Target: a disulfide oxidoreductase from Paraliobacillus.

Target sequence: MVNLTVYGAGEICPSCVNAPSSKETYEWLQAAVSRKFPNYNQIQFMYVDIFQQANNKQNQQWINKIKEEELFYPVIVVDNEFISEGNPRIKTIYQVLEQKIDADA

Starting nanobody (VHH), numbered sequentially along the chain: QVQLQESGGGLVQPGGSLRLSCTASESISSLNQMGWYRQISGKERELVARIAIRKGRTDYSDSVKGRFTITRDNTKNTVYLQMNSLKRGDTAVYYCNAMIIRGSRVEHIWGQGTQVTVSS

Co-folded model of the target and the binder:
Amino acid sequence: MVNLTVYGAGEICPSCVNAPSSKETYEWLQAAVSRKFPNYNQIQFMYVDIFQQANNKQNQQWINKIKEEELFYPVIVVDNEFISEGNPRIKTIYQVLEQKIDADA
Amino acid sequence: QVQLQESGGGLVQPGGSLRLSCTASESISSLNQMGWYRQISGKERELVARIAIRKGRTDYSDSVKGRFTITRDNTKNTVYLQMNSLKRGDTAVYYCNAMIIRGSRVEHIWGQGTQVTVSS
């Protein structure tokens, strides 16, 4: 089981409709990962809004870190390891997932 | 209400350089981020570069890494985008953006845009 979490924020600016949101990035990433690893179904995807109440202690710790360090959301974490901030580094994400999938085998 | 004014756009040859400026009507130390987005004709507005105001962290799109540099000058309430090695594909309207976190909400403020045209 591999946990992939995207920490992001909703945009409430009407003039921002032409810029991808953190949620749209999450949805794109979920689709891209599913296409890259079509025979592996043990990836748990989660989207966490950094301005909503955290649902567990680990998510709250990441939210606090993102805010204090001014990380650029969306922030991508795999099994509690920081992987990417800002524009997703898809090749890095694939490499990390490949390692996790191989180890899980 | 914070207002943003861009300057420095214009016509430049491929391989040339421009520096965009974005001046805020109030102190930028009250803002969380500032940055530059661009809209290439017929496409969606895309991130170019952004800077976290308090700690100075920067983020760049892959298409501009190594060529563009974002900086801030808090004493002038201004953010700069130094654009080097310009390509025809960089032709766009460049918009300054500021982001403010207000409690549980994120607000964005936009400038009116400045045209950058890369053409021989």
């Amino acid at each position: 089981m591999v946990n992939l979490t995207v920490y992001g924020a909703g945009e409430i600016c009407p003039s921002c409709v032409n810029a991808p949101s953190s949620k749209e990035t999450y949805e794109w990433l979920q689709a891209a990962v599913s296409r890259k690893f079509p025979n592996y179904n043990q990836i748990q995807f989660m989207y966490v809004d950094i301005f909503q109440q955290a649902n567990n202690k680990q998510n709250q710790q990441w939210i606090n870190k993102i805010k204090e360090e001014e990380l650029f959301y969306p922030v991508i974490v795999v099994d509690n390891e920081f992987i990417s901030e800002g524009n997703p580094r898809i090749k890095t994400i694939y490499q990390v997932l490949e390692q996790k999938i191989d180890a899980d085998a | 209400q914070v207002q943003l004014q861009e300057s420095g756009g214009g016509l430049v040859q491929p391989g040339g350089s421009l520096r965009l400026s974005c001046t805020a009507s109030e102190s930028i130390s009250s803002l969380n981020q500032m940055g530059w987005y661009r809209q290439i004709s017929g496409k969606e507005r895309e991130l170019v570069a952004r800077i976290a105001i308090r700690k100075g962290r920067t983020d760049y799109s892959d298409s501009v890494k190594g060529r563009f540099t974002i900086t801030r000058d808090n004493t002038k309430n201004t953010v700069y985008l130094q654009m080097n090695s310009l390509k025809r594909g960089d032709t766009a309207v460049y918009y300054c953006n500021a982001m403010i976190i207000r409690g549980s909400r994120v607000e964005h403020i936009w400038g009116q845009g400045t045209q950058v045209t890369v053409s021989s």

All structures and effects on binding are computed predictions, presumably reasonable guesses, and none is a measurement.

## Trial 1: K55N

In terms of predicted binding, K55N in CDR2 is a step backward from the starting sequence, which remains the working design. K55 lies against target E69 and E70, and its backbone hydrogen-bonds to E70. Asparagine replaces these contacts with a hydrogen bond to the E69 backbone. A short, neutral side chain may cover this acidic loop less well.

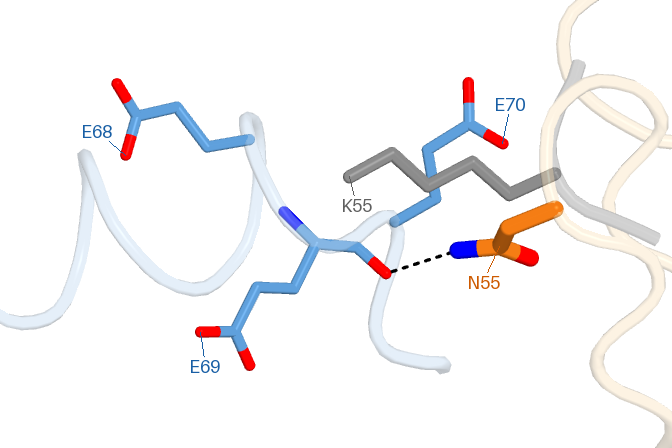
K55N beside target E68, E69 and E70, with the old side chain in gray, the new one in orange and target residues in blue. Here and below, any dashes link polar atoms that lie close in one sampled model; the text counts only contacts that most of the models share.

## Trial 2: R50I, V106L

The variant with R50I in CDR2 and V106L in CDR3 is set against the working design, and its predicted binding is far inferior. R50 rests on target F72 and hydrogen-bonds to the backbone of target Y73, while V106 meets target F51. The variant cannot be placed reliably on the target. Isoleucine cannot make the arginine's hydrogen bond, but either mutation could be responsible.

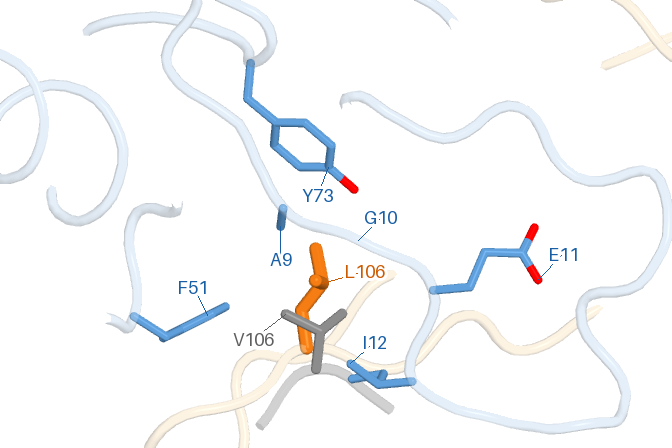
V106L with target A9 to I12, F51 and Y73.

## Trial 3: R50K, I51Y

The modelled affinity conferred by R50K and I51Y, both in CDR2, trails that of the working design. K50 stays against target F72 but loses the hydrogen bond to the target Y73 backbone. Binder position 51 only grazes F72 with either residue. Positive charge alone may be insufficient at position 50, though the tyrosine could carry its own cost.

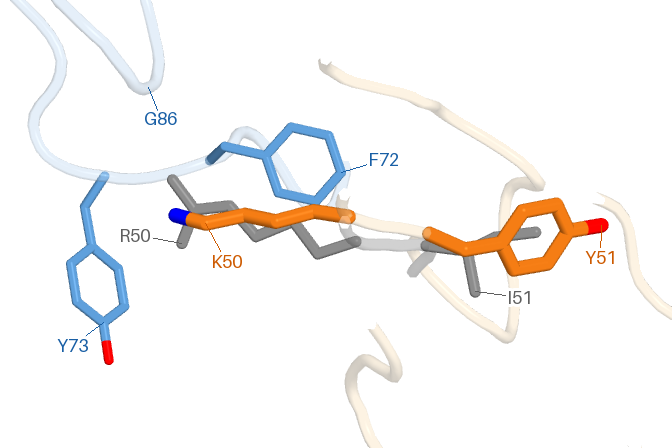
R50K and I51Y with target F72, Y73 and G86.

## Trial 4: K55S, S104R

For predicted binding, K55S in CDR2 with S104R in CDR3 is neither a gain nor a loss, and the pair is not kept. S55 gives up the lysine's packing but retains the backbone hydrogen bond to target E70 and adds another through its side chain. R104 only skims target F51 and Q52. Bonding to E70, which N55 lacks, may compensate for the lost packing.

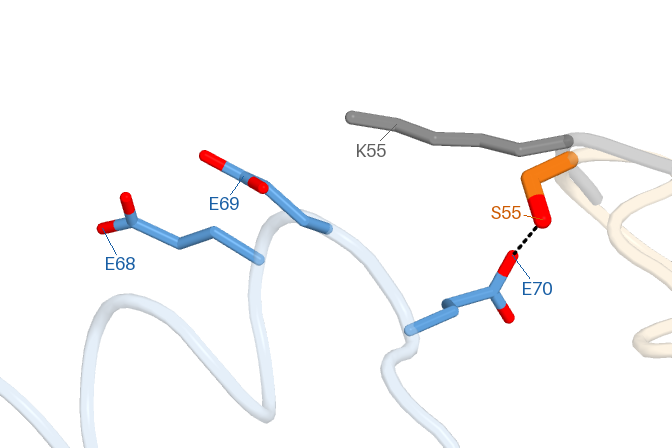
K55S with target E68, E69 and E70.

## Trial 5: R50D, R54Q

Set against the working design, the CDR2 variant with R50D and R54Q is predicted to bind far less well. The mutations remove the arginines that hydrogen-bond to the backbones of target Y73 and E68, respectively, and no dependable binding geometry emerges. Shifting CDR2 toward negative charge plausibly suits this glutamate-rich surface poorly, but the two effects are not separated.

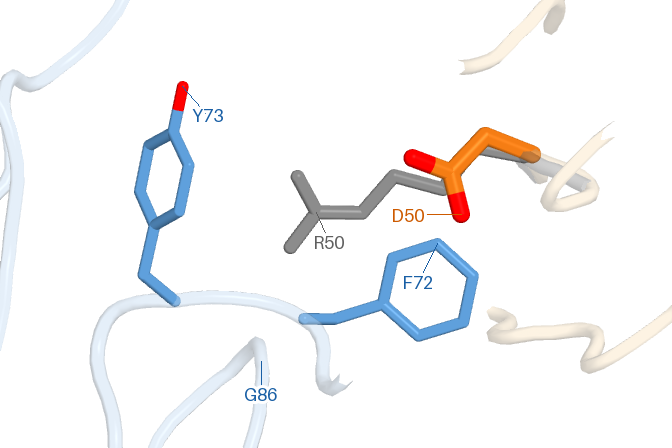
R50D with target F72, Y73 and G86, the variant overlaid on the earlier design's pose.

## Trial 6: D59L

The predicted affinity conferred by D59L in CDR2 exceeds that of the working design, and the mutation is carried forward. D59 contacts target F72, whereas leucine reaches target E85 as well. Removing a negative charge near E85 and offering the F72 ring a nonpolar neighbor probably both help.

Elsewhere, binder R57 gains a hydrogen bond to the target E70 backbone, and binder D62 forms a salt bridge with target R89. Binder K55 no longer rests on target E69.

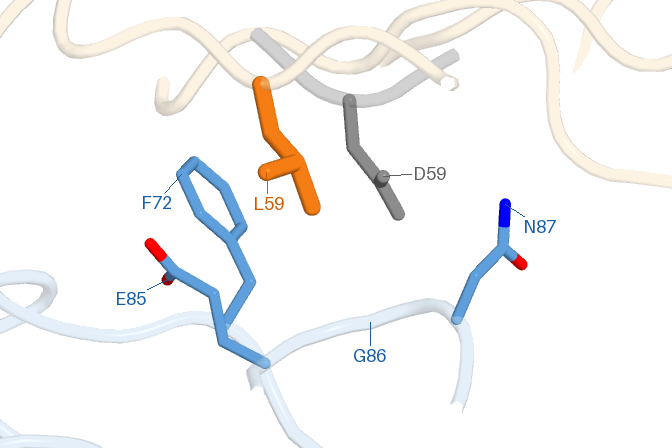
D59L with target F72, E85, G86 and N87.

## Trial 7: R57S, L59P

In terms of modelled binding, R57S with L59P in CDR2 is a large step backward. R57 lies along target E70 and F72, bonds to the E70 backbone and forms a salt bridge with target E85. L59 covers F72 and E85. The variant's placement is too uncertain to assign contacts. Serine lacks the arginine's reach and charge, and proline may distort the binder's backbone.

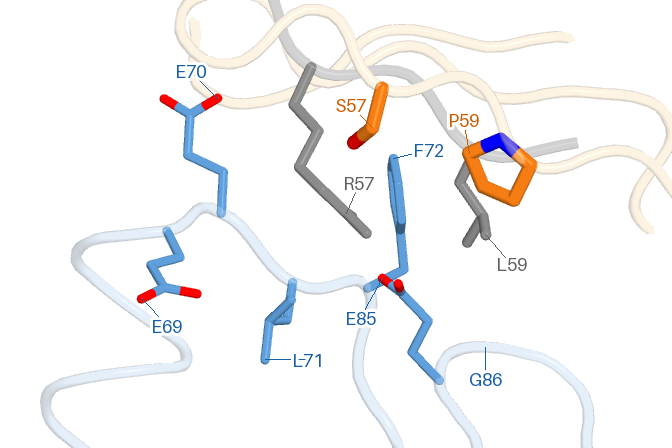
R57S and L59P with target E69 to F72, E85 and G86.

## Trial 8: H108N

The CDR3 variant H108N is compared with the working design, and its computed binding is inferior. H108 hydrogen-bonds to target E11 and Y73 and also presses against E11. Asparagine retains only the hydrogen bond to E11. The histidine ring apparently spans the two target loops in a way the smaller amide does not.

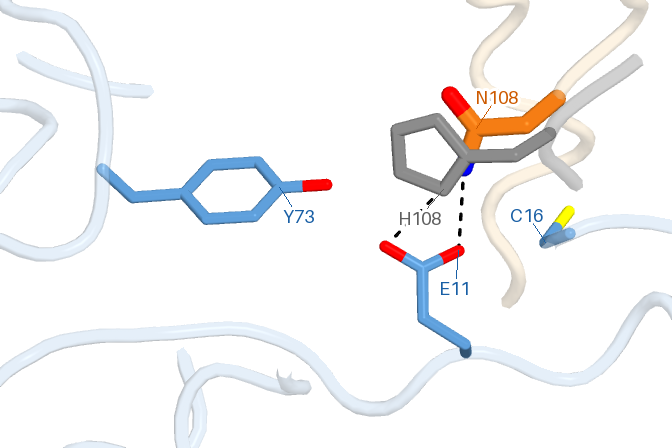
H108N with target E11, C16 and Y73.

## Trial 9: L59P, V106F

The expected affinity with L59P in CDR2 and V106F in CDR3 falls far below that of the working design. P59 keeps target F72 but loses target E85. F106 preserves the backbone hydrogen bonds to target G10 and I12 and the packing with target A9, F51 and Y73, while trading target E11 for I50.

New contacts elsewhere, including a salt bridge from binder K55 to target E70, do not make up the difference. Both variants containing P59 fare badly, which casts suspicion on proline without isolating it.

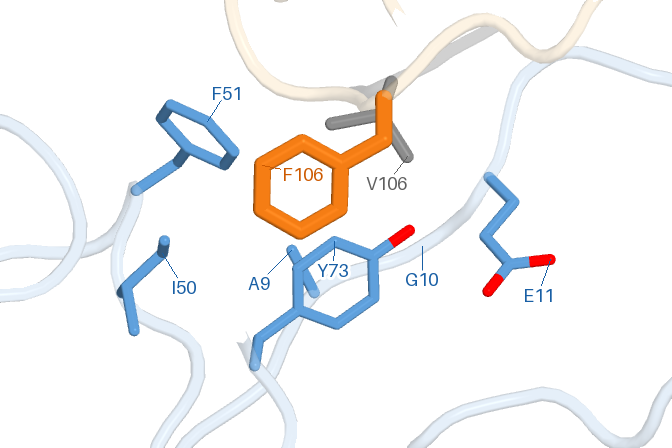
V106F with target A9, G10, E11, I50, F51 and Y73.

## Trial 10: I51M, R57N

In predicted binding, I51M with R57N in CDR2 is about level with the working design, which stays unchanged. M51, like isoleucine, hardly reaches target F72. N57 keeps the F72 contact and bonds to the backbone of target E69 instead of E70, but loses the salt bridge to target E85. That bridge seems dispensable here, perhaps because a bond to the loop's backbone remains.

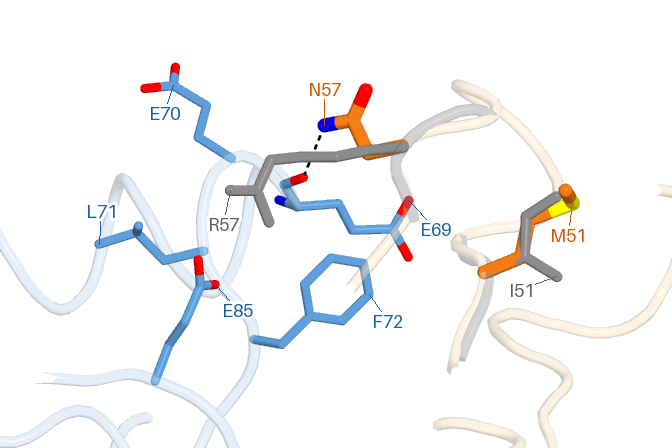
R57N and I51M with target E69 to F72 and E85.

## Trial 11: R57Y, V106W

The variant with R57Y in CDR2 and V106W in CDR3 is far inferior to the working design in modelled binding. No trustworthy arrangement of the complex is found. V106 fits among target A9, E11, F51 and Y73, where tryptophan may be too bulky, and Y57 cannot form the salt bridge to target E85. Either change could contribute.

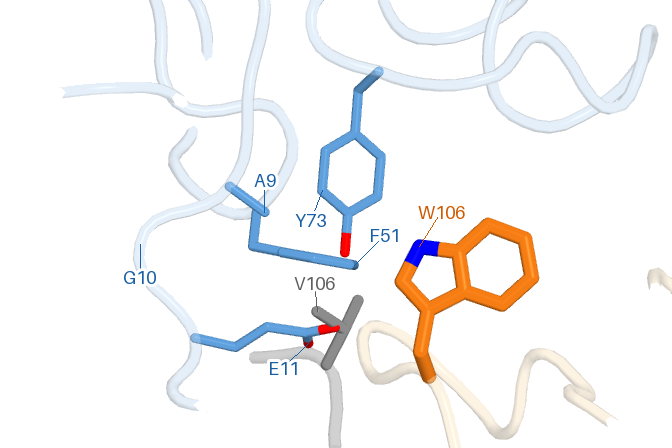
V106W with target A9, G10, E11, F51 and Y73.

## Trial 12: K55R, R57H

The computed affinity conferred by K55R and R57H in CDR2 trails that of the working design. K55 at this stage bonds to the target E68 backbone, whereas R55 leans on target E69. H57 retains target F72 but loses target E70 and E85. Binder R45 and R105 also lose their packing with target N18 and I12, respectively. The missing hydrogen bonds to the acidic loop's backbone are a plausible cause.

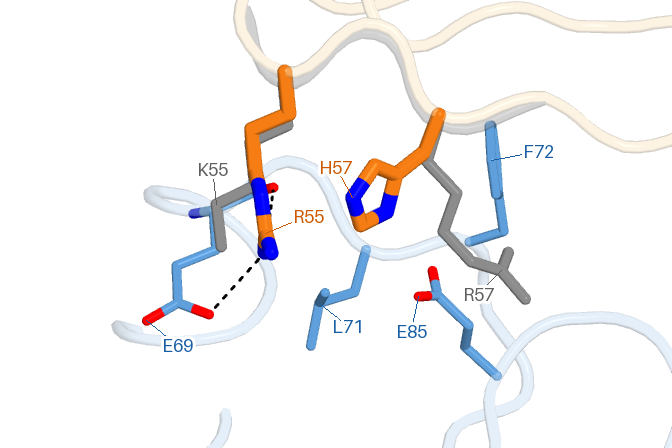
R57H and K55R with target E69, L71, F72 and E85, the old binder overlaid on the new pose.

## Trial 13: T58M, E107R

In terms of predicted binding, T58M in CDR2 with E107R in CDR3 is an improvement, and both enter the working design. R107 settles against target I12, which the glutamate only brushes, and binder K55 gains packing with target E68. Binder position 58 remains marginal to target F72. The I12 contact is the most visible explanation, although an indirect effect of methionine is possible.

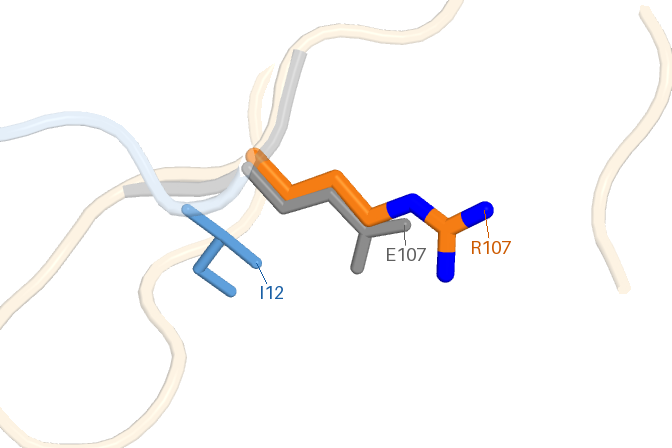
E107R with target I12.

## Trial 14: L59Y, R107E

The variant with L59Y in CDR2 and R107E in CDR3 is set against the working design, and its predicted binding is superior. Both mutations are kept. Y59 retains target F72 and E85, extends to target G86 and hydrogen-bonds to the backbone of target N87. R107E restores the starting residue and gives up the packing with target I12. The tyrosine, with its broad ring and polar tip, is the likelier source of the gain, though neither mutation is tested alone.

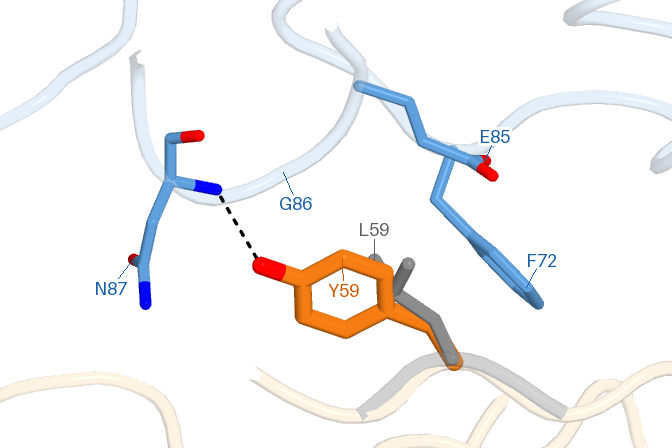
L59Y with target F72, E85, G86 and N87.

## Trial 15: R57F, M99I

The modelled affinity with R57F in CDR2 and M99I in CDR3 lags far behind that of the working design. The variant has no reliably predicted position on the target. Phenylalanine cannot reproduce the polar bonds of R57 to target E70 and E85, while M99 has little contact to lose, only a glancing one with target Y73. The result echoes the R57Y variant, again with a second mutation clouding the cause.

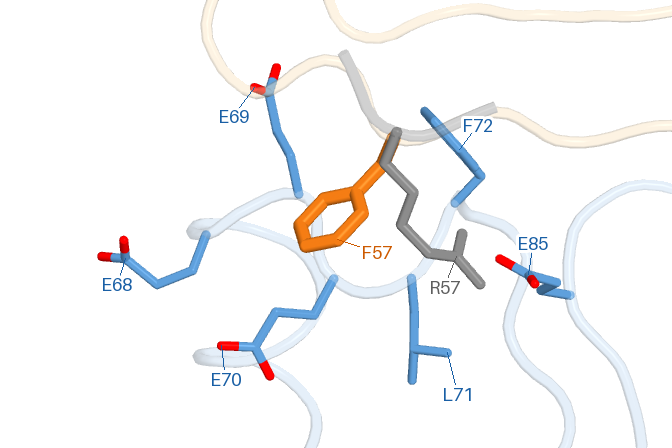
R57F with target E68 to F72 and E85, the variant overlaid on the earlier design's pose.

## Trial 16: M99F

For computed binding, M99F in CDR3 is a step backward. Phenylalanine makes fuller contact with target Y73 than methionine does. However, binder H108 loses its hydrogen bond to Y73 while gaining one to target E11, and binder V106 loses target A9. The added bulk appears to unsettle neighboring contacts worth more than the new one.

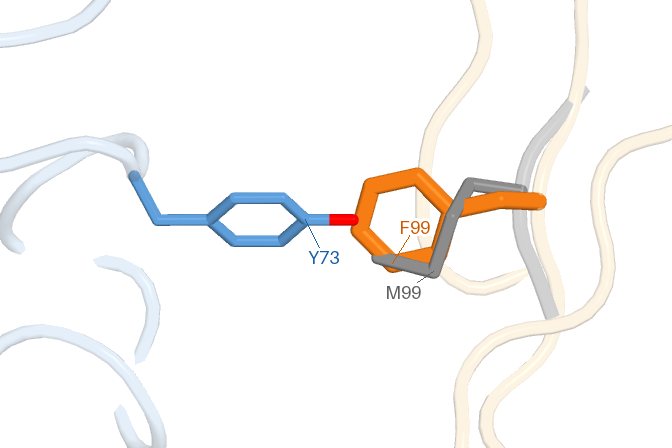
M99F with target Y73.

## Trial 17: Y59S

Compared with the working design, the CDR2 variant Y59S has far inferior predicted binding. Serine still touches target F72 but loses target E85, G86 and the hydrogen bond to N87. Further away, binder Y37, L47 and R102 lose contacts with target A19, N87 and I12, respectively. This single mutation shows that Y59 matters in the model, perhaps by steadying the whole binder's orientation.

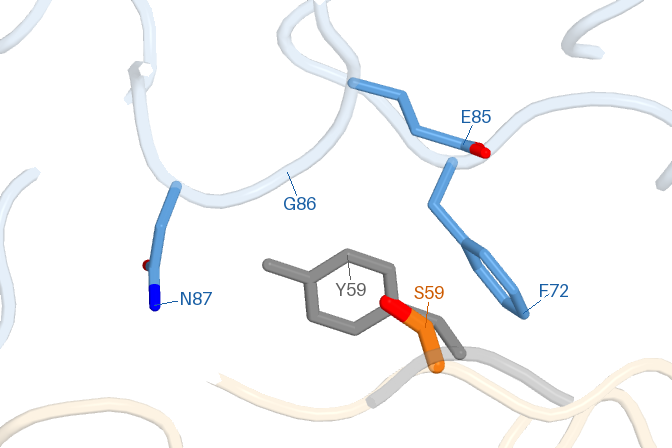
Y59S with target F72, E85, G86 and N87.

## Trial 18: Y59D, S104P

The predicted affinity conferred by Y59D in CDR2 and S104P in CDR3 trails that of the working design by a wide margin. D59 retains only target F72 and returns a negative charge to the vicinity of target E85. P104 largely withdraws from target F51, which serine contacts. Binder framework residues Y37, R45 and L47 also lose contacts. The resemblance to Y59S suggests that removing tyrosine accounts for much of the loss.

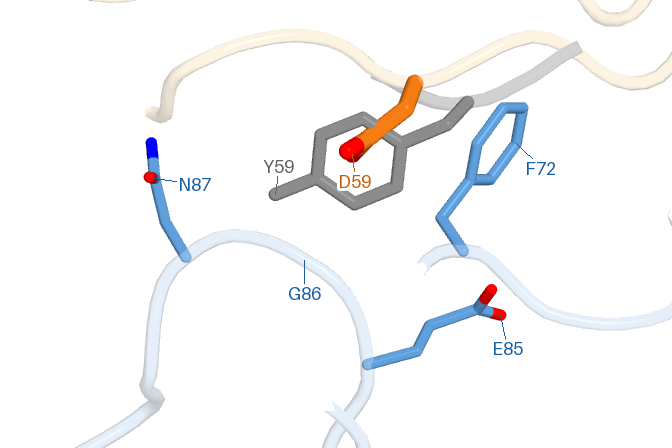
Y59D with target F72, E85, G86 and N87.

## Final design

The best design comes from trial 14 and differs from the start by T58M and D59Y. It is predicted to bind far better than the start, and its interface is modelled with confidence.

Final sequence: QVQLQESGGGLVQPGGSLRLSCTASESISSLNQMGWYRQISGKERELVARIAIRKGRMYYSDSVKGRFTITRDNTKNTVYLQMNSLKRGDTAVYYCNAMIIRGSRVEHIWGQGTQVTVSS

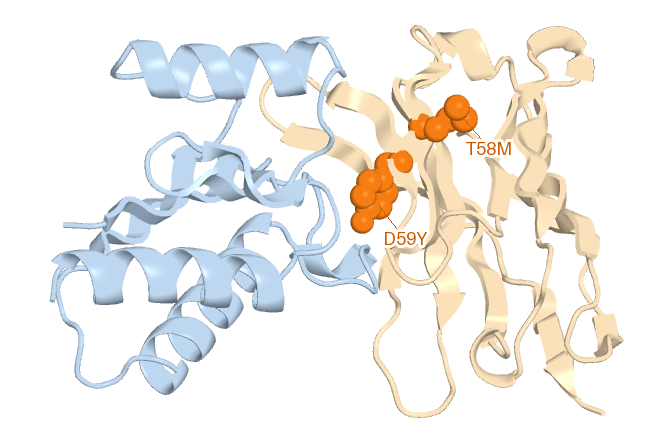
The whole final complex, with the target in pale blue, the binder in pale orange and the side chains changed by T58M and D59Y as orange spheres.

## What the target wants

The predictions favor a binder that surrounds target F72, here with Q33, R50, A52, R57 and Y59. The clearest preference is at binder position 59, where leucine improves on aspartate and tyrosine far outperforms serine, reaching along target E85 to N87. Variants that put a small, acidic or proline residue there fare poorly.

Along target E68 to E70, the predictions favor hydrogen-bonding residues such as binder K55 and R57. S55 and N57 are tolerated within paired mutations, whereas N55 and every variant with a ring at position 57 lose ground. Binder R50 is best retained, although its replacements all come with a second mutation.

In CDR3, the favored arrangement has a compact V106 pairing its backbone with target G10 and I12, and H108 spanning target E11 and Y73. Asparagine at binder position 108 and phenylalanine at 99 are best avoided. Larger residues at 106 also look unfavorable, on the weaker evidence of paired mutations.